A lone tryptophan sits on one of the helices that form the binding site on the target, a bacteriocin immunity protein from Streptococcus. The binder is a nanobody, numbered sequentially along its chain rather than by an antibody scheme. All structures and binding outcomes here are computed, and none has been measured.

Target sequence: MPQSKNEQDKKVLSVVQELSQLLIGYKYDEAWGKAGELSGLLKNTESLTLPSYMLDMLKQHLKSYYYQQEQVNKSHKAQLAIGHKLEDFQ

Starting nanobody: EVQLVESGGGVVQPGRSLRLSCAASGFTFSEFGMHWVRQAPGKGLEWIGNILPLDFTDYNPSLKSLVTISRDDSTNTLYLQMNSLRAEDTAIYYCARSGEYSPRIEYWGKGTLVTVSS

This is the structural model for those sequences.
Amino acid sequence: MPQSKNEQDKKVLSVVQELSQLLIGYKYDEAWGKAGELSGLLKNTESLTLPSYMLDMLKQHLKSYYYQQEQVNKSHKAQLAIGHKLEDFQ
Amino acid sequence: EVQLVESGGGVVQPGRSLRLSCAASGFTFSEFGMHWVRQAPGKGLEWIGNILPLDFTDYNPSLKSLVTISRDDSTNTLYLQMNSLRAEDTAIYYCARSGEYSPRIEYWGKGTLVTVSS
Repeated sequence: MPQSKNEQDKKVLSVVQELSQLLIGYKYDEAWGKAGELSGLLKNTESLTLPSYMLDMLKQHLKSYYYQQEQVNKSHKAQLAIGHKLEDFQ
Repeated sequence: EVQLVESGGGVVQPGRSLRLSCAASGFTFSEFGMHWVRQAPGKGLEWIGNILPLDFTDYNPSLKSLVTISRDDSTNTLYLQMNSLRAEDTAIYYCARSGEYSPRIEYWGKGTLVTVSS
């Protein structure tokens, strides 16, 4: 039996709540994983019945989150850009 | 298990363009950031750029005008488009994936060799 659209909506909202709590608690490693999970859920919106304005808002917040993470991760990427060894990369 | 398999490498003339592909399996592709990294003979790793979930991209500033990274989440495929190739672009090109709990690279492909030669 295919999963109800209400079930997929609840999953999105549950993951949003979990991500928010992780960020409030400064649990950035877990937030990285949860943001990926939310991004995956929002990629296929055809199974969702949430209003399109809400889905758009969630996508914009995720894009802002990823932009901020790229700024935080700049030193790692700069080291790779100048040819550091593989072990330094990991 | 995570698998990343690059393809599209080979010998190409200077000034030409080349598109590399990376087939991903063993994980939910759309949930992870992906990277391209290269290593020229006898030299260190050089980060080319990345693409995060929802297609946010960032590039090595020295390569930004020459490369484009894209992804197709429906086919679990990562792409690298390279333009105006020069001999110094000769390298092994690696596809790589971020960690589950970290934006840092944690998984690597085996690489594909690109040789730019007349």

In the starting model, the binder's CDR3 meets that tryptophan, target W32, while CDR2 lies against target S39, Y66 and E70. Framework residues reach target K77, L80 and L86. Each design is made from, and compared with, the best so far, called the incumbent.

## Design 1: I105W

I105W is predicted to reduce binding. The original CDR3 isoleucine only grazes target H76. The tryptophan variant cannot be placed reliably on the target, so there are no new contacts to explain the loss. The starting nanobody remains the incumbent.

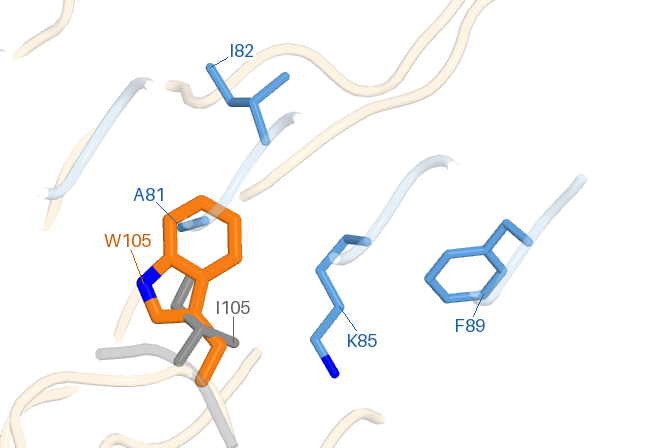
I105W is shown near target A81, I82, K85 and F89, with the old side chain gray, the new one orange and target residues blue. These views use one predicted model apiece and draw its polar contacts as dashes; some don't hold up in repeat predictions, and the text doesn't count them.

## Design 2: E100K

E100K tightens the binder's predicted hold on the target. The CDR3 glutamate makes only marginal contact with target D29, W32 and G33. The lysine forms a backbone-to-backbone hydrogen bond with target G33, and neighboring binder Y101 gains packing against target E30. A positive charge plausibly suits this acidic stretch better than a negative one, although no salt bridge appears. The change is carried forward.

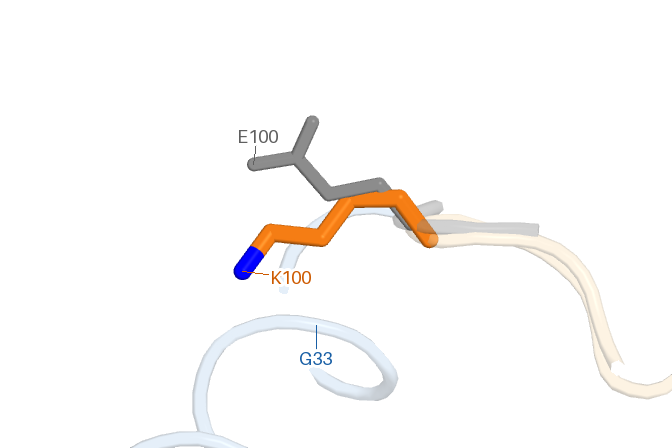
E100K is shown beside target G33.

## Design 3: P53A

The computed effect of P53A on binding is unfavorable. The CDR2 proline rests against target S39 and Y66, which the smaller alanine scarcely reaches. The ring probably supplies useful packing and may also hold the loop in shape. Proline stays.

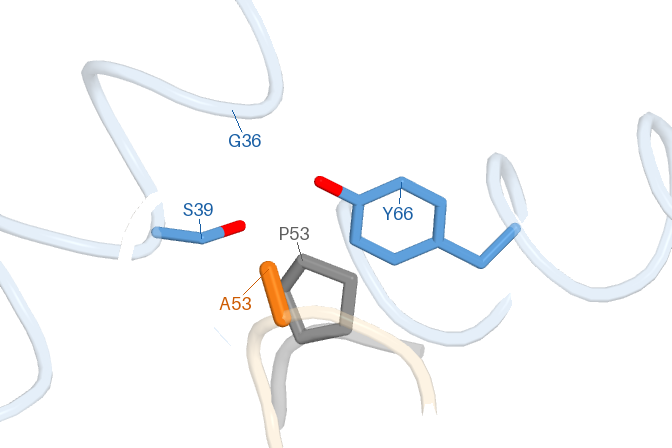
P53A is shown with target G36, S39 and Y66.

## Design 4: N50W

With N50W, the complex is expected to form far less readily. The CDR2 asparagine hydrogen-bonds to target E70, and tryptophan does the same while adding packing against target W32 and K77. Elsewhere, however, binder L52 loses its packing with target E70, as does binder Y101 with target E30. The large ring may win its own contacts by displacing the surrounding loops, and the change is dropped.

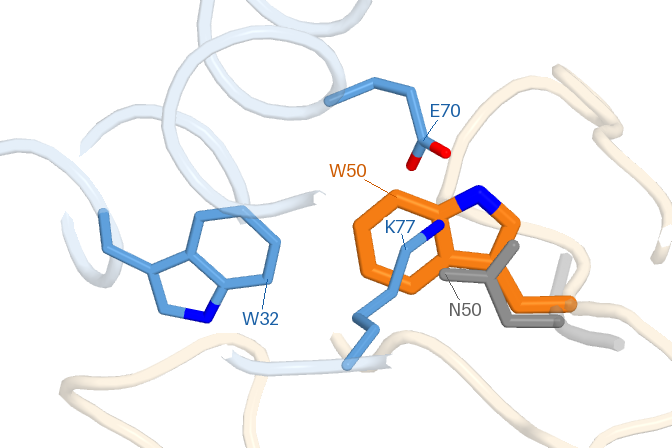
N50W is shown among target W32, E70 and K77.

## Design 5: H35W

Given H35W, the model expects improved binding. The CDR1 histidine has no consistent contact with the target, whereas tryptophan lies against target N73, H76, K77 and L80. The larger ring appears to fill a gap along one face of the helix. Binder L45 also gains packing with target L80, and binder N50 and R104 gain hydrogen bonds to target K77 and Q79, respectively. H35W joins E100K in the incumbent.

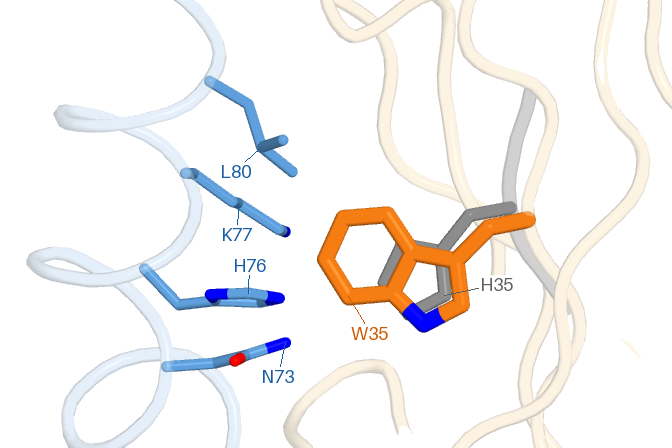
H35W is shown with target N73, H76, K77 and L80.

## Design 6: L52Y, D58S, S98D

Together, L52Y, D58S and S98D are predicted to make the nanobody a tighter binder. In CDR2, tyrosine retains the leucine's packing against target Y66 and E70, extends it to W32, and hydrogen-bonds to E70 and N73. Binder D58 has a salt bridge with target K77 but sits close to the like charge of E70, while the neutral serine hydrogen-bonds to both. In CDR3, D98 packs against target W32, which the original serine only brushes.

Binder F56 gains contact with target Y66, while binder N50 and R104 lose their hydrogen bonds to target E70 and Q79. Added aromatic packing and relief of charge repulsion are both plausible causes, but this design cannot separate them. All three changes are carried forward.

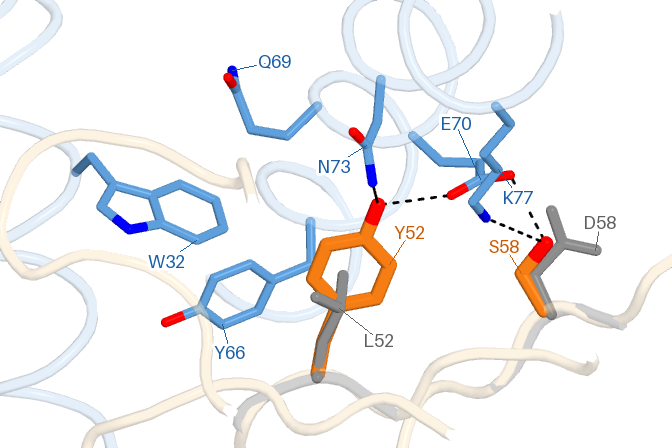
L52Y and D58S are shown with target W32, Y66, Q69, E70, N73 and K77.

## Design 7: N50D, Y52F, F56M

The prediction for N50D, Y52F and F56M is reduced binding. Aspartate turns the hydrogen bond with target K77 into a salt bridge, but brings negative charge close to target E70. Phenylalanine preserves the packing at binder position 52 yet lacks the hydroxyl to bond with target E70 and N73. Methionine keeps target Y66 and reaches K63, giving up Y67 and E70. Binder S58 also loses its bond to target E70. These losses may outweigh a few gains elsewhere, though no single change can be blamed. The incumbent stands.

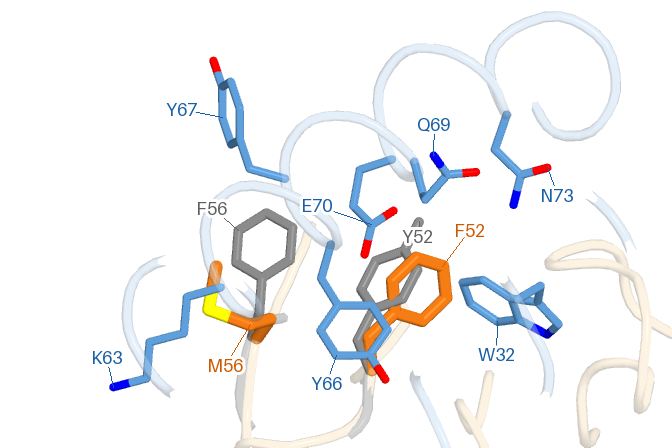
Y52F and F56M are shown with target W32, K63, Y66, Y67, E70 and N73.

## Design 8: Y52N

Y52N leaves the modelled hold on the target much looser. Asparagine keeps only the contact with target Y66, losing the packing against W32 and E70 and both hydrogen bonds. Binder W35 loses contact with target N73, and binder R71 comes near the like charge of target K43. The short side chain seems unable to span the tyrosine's space, which may let the binder shift. The change is not kept.

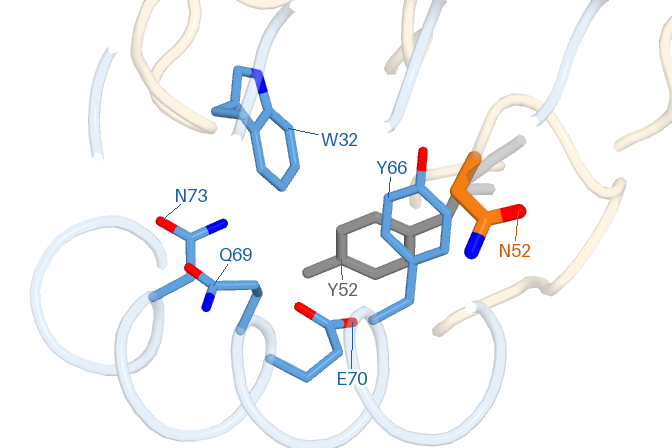
Y52N is shown with target W32, Y66, Q69, E70 and N73.

## Design 9: Y52D

Y52D has a strongly unfavorable predicted effect on binding. Like asparagine, aspartate reaches only target Y66, and binder F56 now loses its packing with both target Y66 and E70. A negative charge near target E70 may add a penalty, but the similar result with neutral asparagine points to lost bulk and reach as the shared cause. Tyrosine stays.

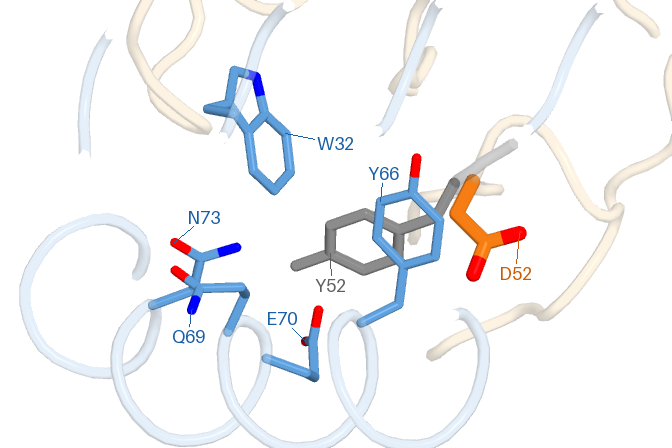
Y52D is shown among target W32, Y66, Q69, E70 and N73.

## Design 10: I105W

When I105W is applied to the present incumbent, the complex is predicted to form far less readily. Isoleucine lightly touches target H76 and F89, and tryptophan finds no stable contact. Binder W35 loses its packing with target H76 and L80, and binder R104 also parts from target H76. Extra bulk here may disturb neighboring side chains, which would fit the loss in design 1 as well. Isoleucine is retained.

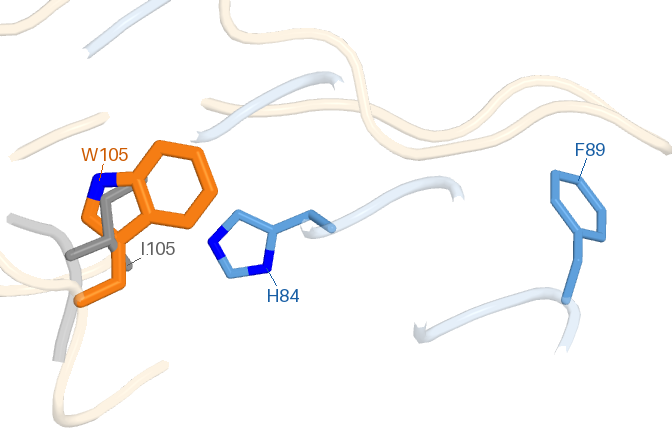
I105W is shown near target H84 and F89.

## Design 11: P53W

Given P53W, the model expects greatly diminished binding. Tryptophan keeps the proline's contact with target S39 but exchanges Y66 for L62. Although binder F56 picks up contacts, binder N50 and Y52 lose hydrogen bonds to target K77 and E70, and binder W35 loses target L80. Since alanine also fares worse, the position seems to need proline's particular size and shape. The incumbent is unchanged.

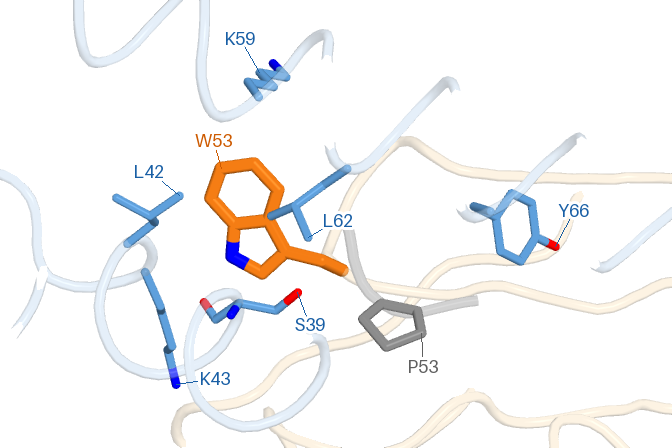
P53W is shown with target S39, L42, K43, K59, L62 and Y66.

## Design 12: S30T

S30T is predicted to make the binder neither appreciably tighter nor looser. Serine and threonine both lie against target K43 from CDR1, so the extra methyl group appears to add little. A new contact between binder L45 and target K85 brings no clear benefit, and the incumbent keeps serine.

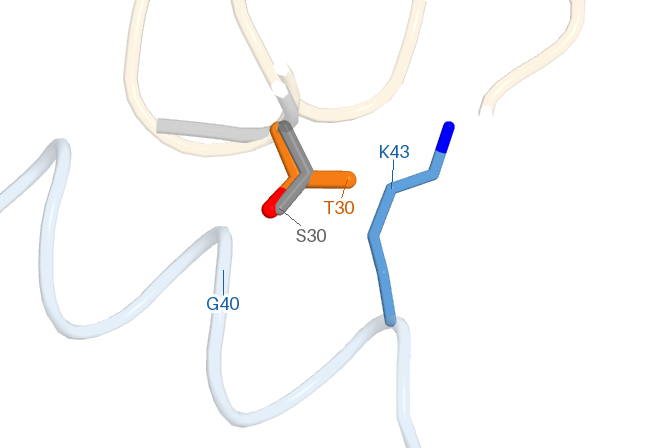
S30T is shown beside target G40 and K43.

## Design 13: W35H, Y52D, P53A

W35H, Y52D and P53A together are predicted to reduce binding sharply. Histidine gives up the tryptophan's packing along the target helix and only skims K77. Aspartate again retains just target Y66, and alanine trades the proline's packing for a backbone hydrogen bond to target K43. Each of these smaller residues is also the poorer option when compared singly, so all three may contribute. None is kept.

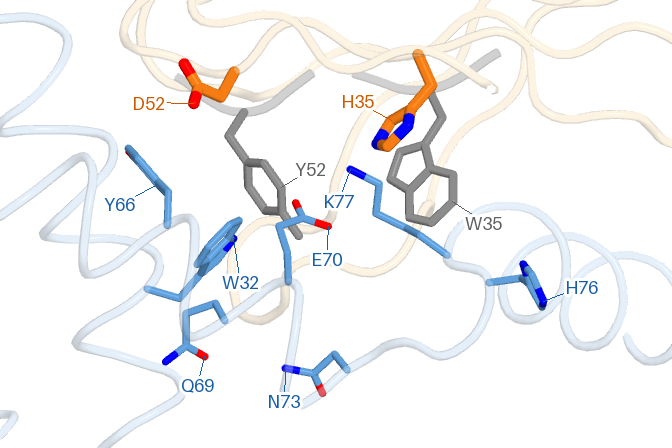
Y52D and W35H are shown with target W32, Y66, E70, N73, H76 and K77.

## Design 14: E31R, F56L, R104W

E31R, F56L and R104W leave the predicted hold far looser. In the incumbent, binder E31 lies against target G36 and E37, binder F56 against target Y66, Y67 and E70, and binder R104 against target H76. The variant has no dependable bound arrangement, so its contacts cannot show which change is responsible. The incumbent stands.

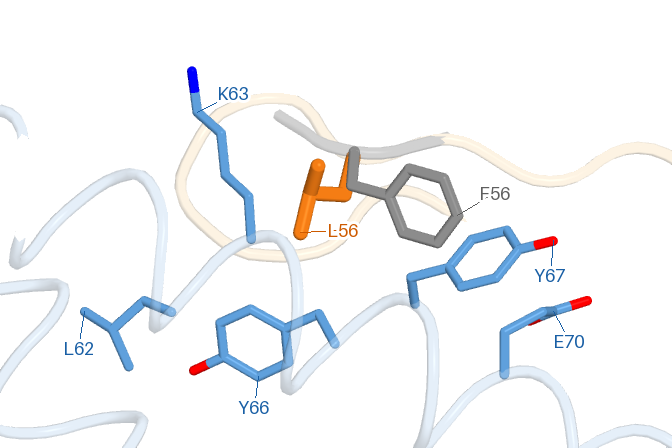
F56L is shown with target L62, K63, Y66, Y67 and E70, with the variant laid onto the earlier design's pose.

## Design 15: N50Q, Y52L, P53Y

The computed effect of N50Q, Y52L and P53Y is strongly unfavorable. They replace CDR2 residues that hydrogen-bond to target K77, E70 and N73 and pack against target W32, S39 and Y66. The model settles on no reliable placement, so the missing hydroxyl at binder position 52 and crowding at 53 are only possible explanations. The changes are discarded.

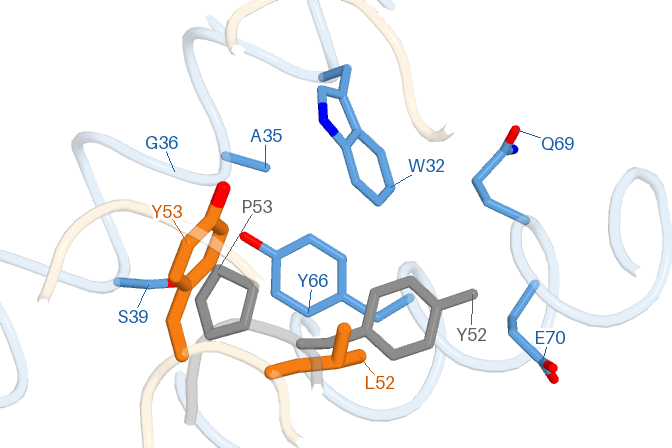
P53Y and Y52L are shown with target W32, G36, S39, Y66 and E70.

## Design 16: F56Y

With F56Y, the complex is expected to form about as readily as before. Either ring packs against target Y66, Y67 and E70, and the added hydroxyl makes no hydrogen bond to the target. Binder L45 gains target K85, while binder W35 loses target L80 and binder Y52 loses its bond to target N73, with little net effect. Phenylalanine stays.

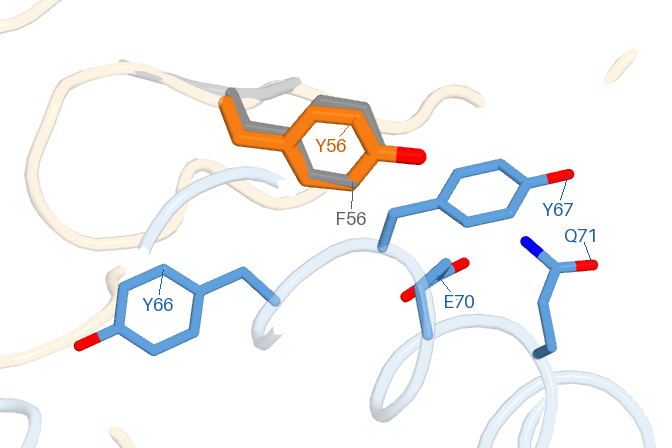
F56Y is shown with target Y66, Y67, E70 and Q71.

## What the predictions favor

The best overall is design 6, which carries H35W, L52Y, D58S, S98D and E100K. Its predicted binding is far better than that of the starting nanobody, and its interface is modelled with confidence.

Final nanobody: EVQLVESGGGVVQPGRSLRLSCAASGFTFSEFGMWWVRQAPGKGLEWIGNIYPLDFTSYNPSLKSLVTISRDDSTNTLYLQMNSLRAEDTAIYYCARDGKYSPRIEYWGKGTLVTVSS

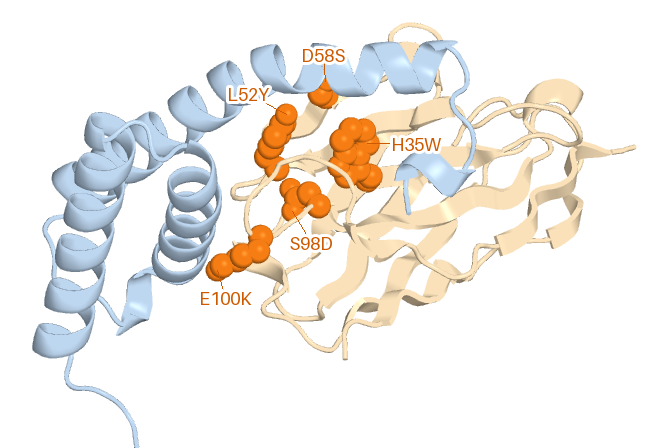
The whole final complex is shown with the target pale blue, the binder pale orange and the side chains that differ from the start as orange spheres.

The predictions favor large aromatic side chains where they have room to meet the target's helices. Binder W35 covers target N73, H76, K77 and L80, while binder Y52 spans target W32, Y66 and E70 and adds hydrogen bonds. Nearby, binder position 53 prefers proline, and position 56 accepts phenylalanine or tyrosine. CDR3 contacts with target W32 and the hydrophobic framework residues L45, W47 and W108 extend the interface, although those framework positions are never varied.

Lysine is favored over glutamate at binder position 100, near target D29 and E30. Small, neutral polar residues at binder positions 50 and 58 appear to suit the opposite charges of target E70 and K77, though the evidence for S58, as for D98, comes only from a combined design. The predictions disfavor short polar residues at binder position 52, replacement of P53, and tryptophan at positions 50 and 105.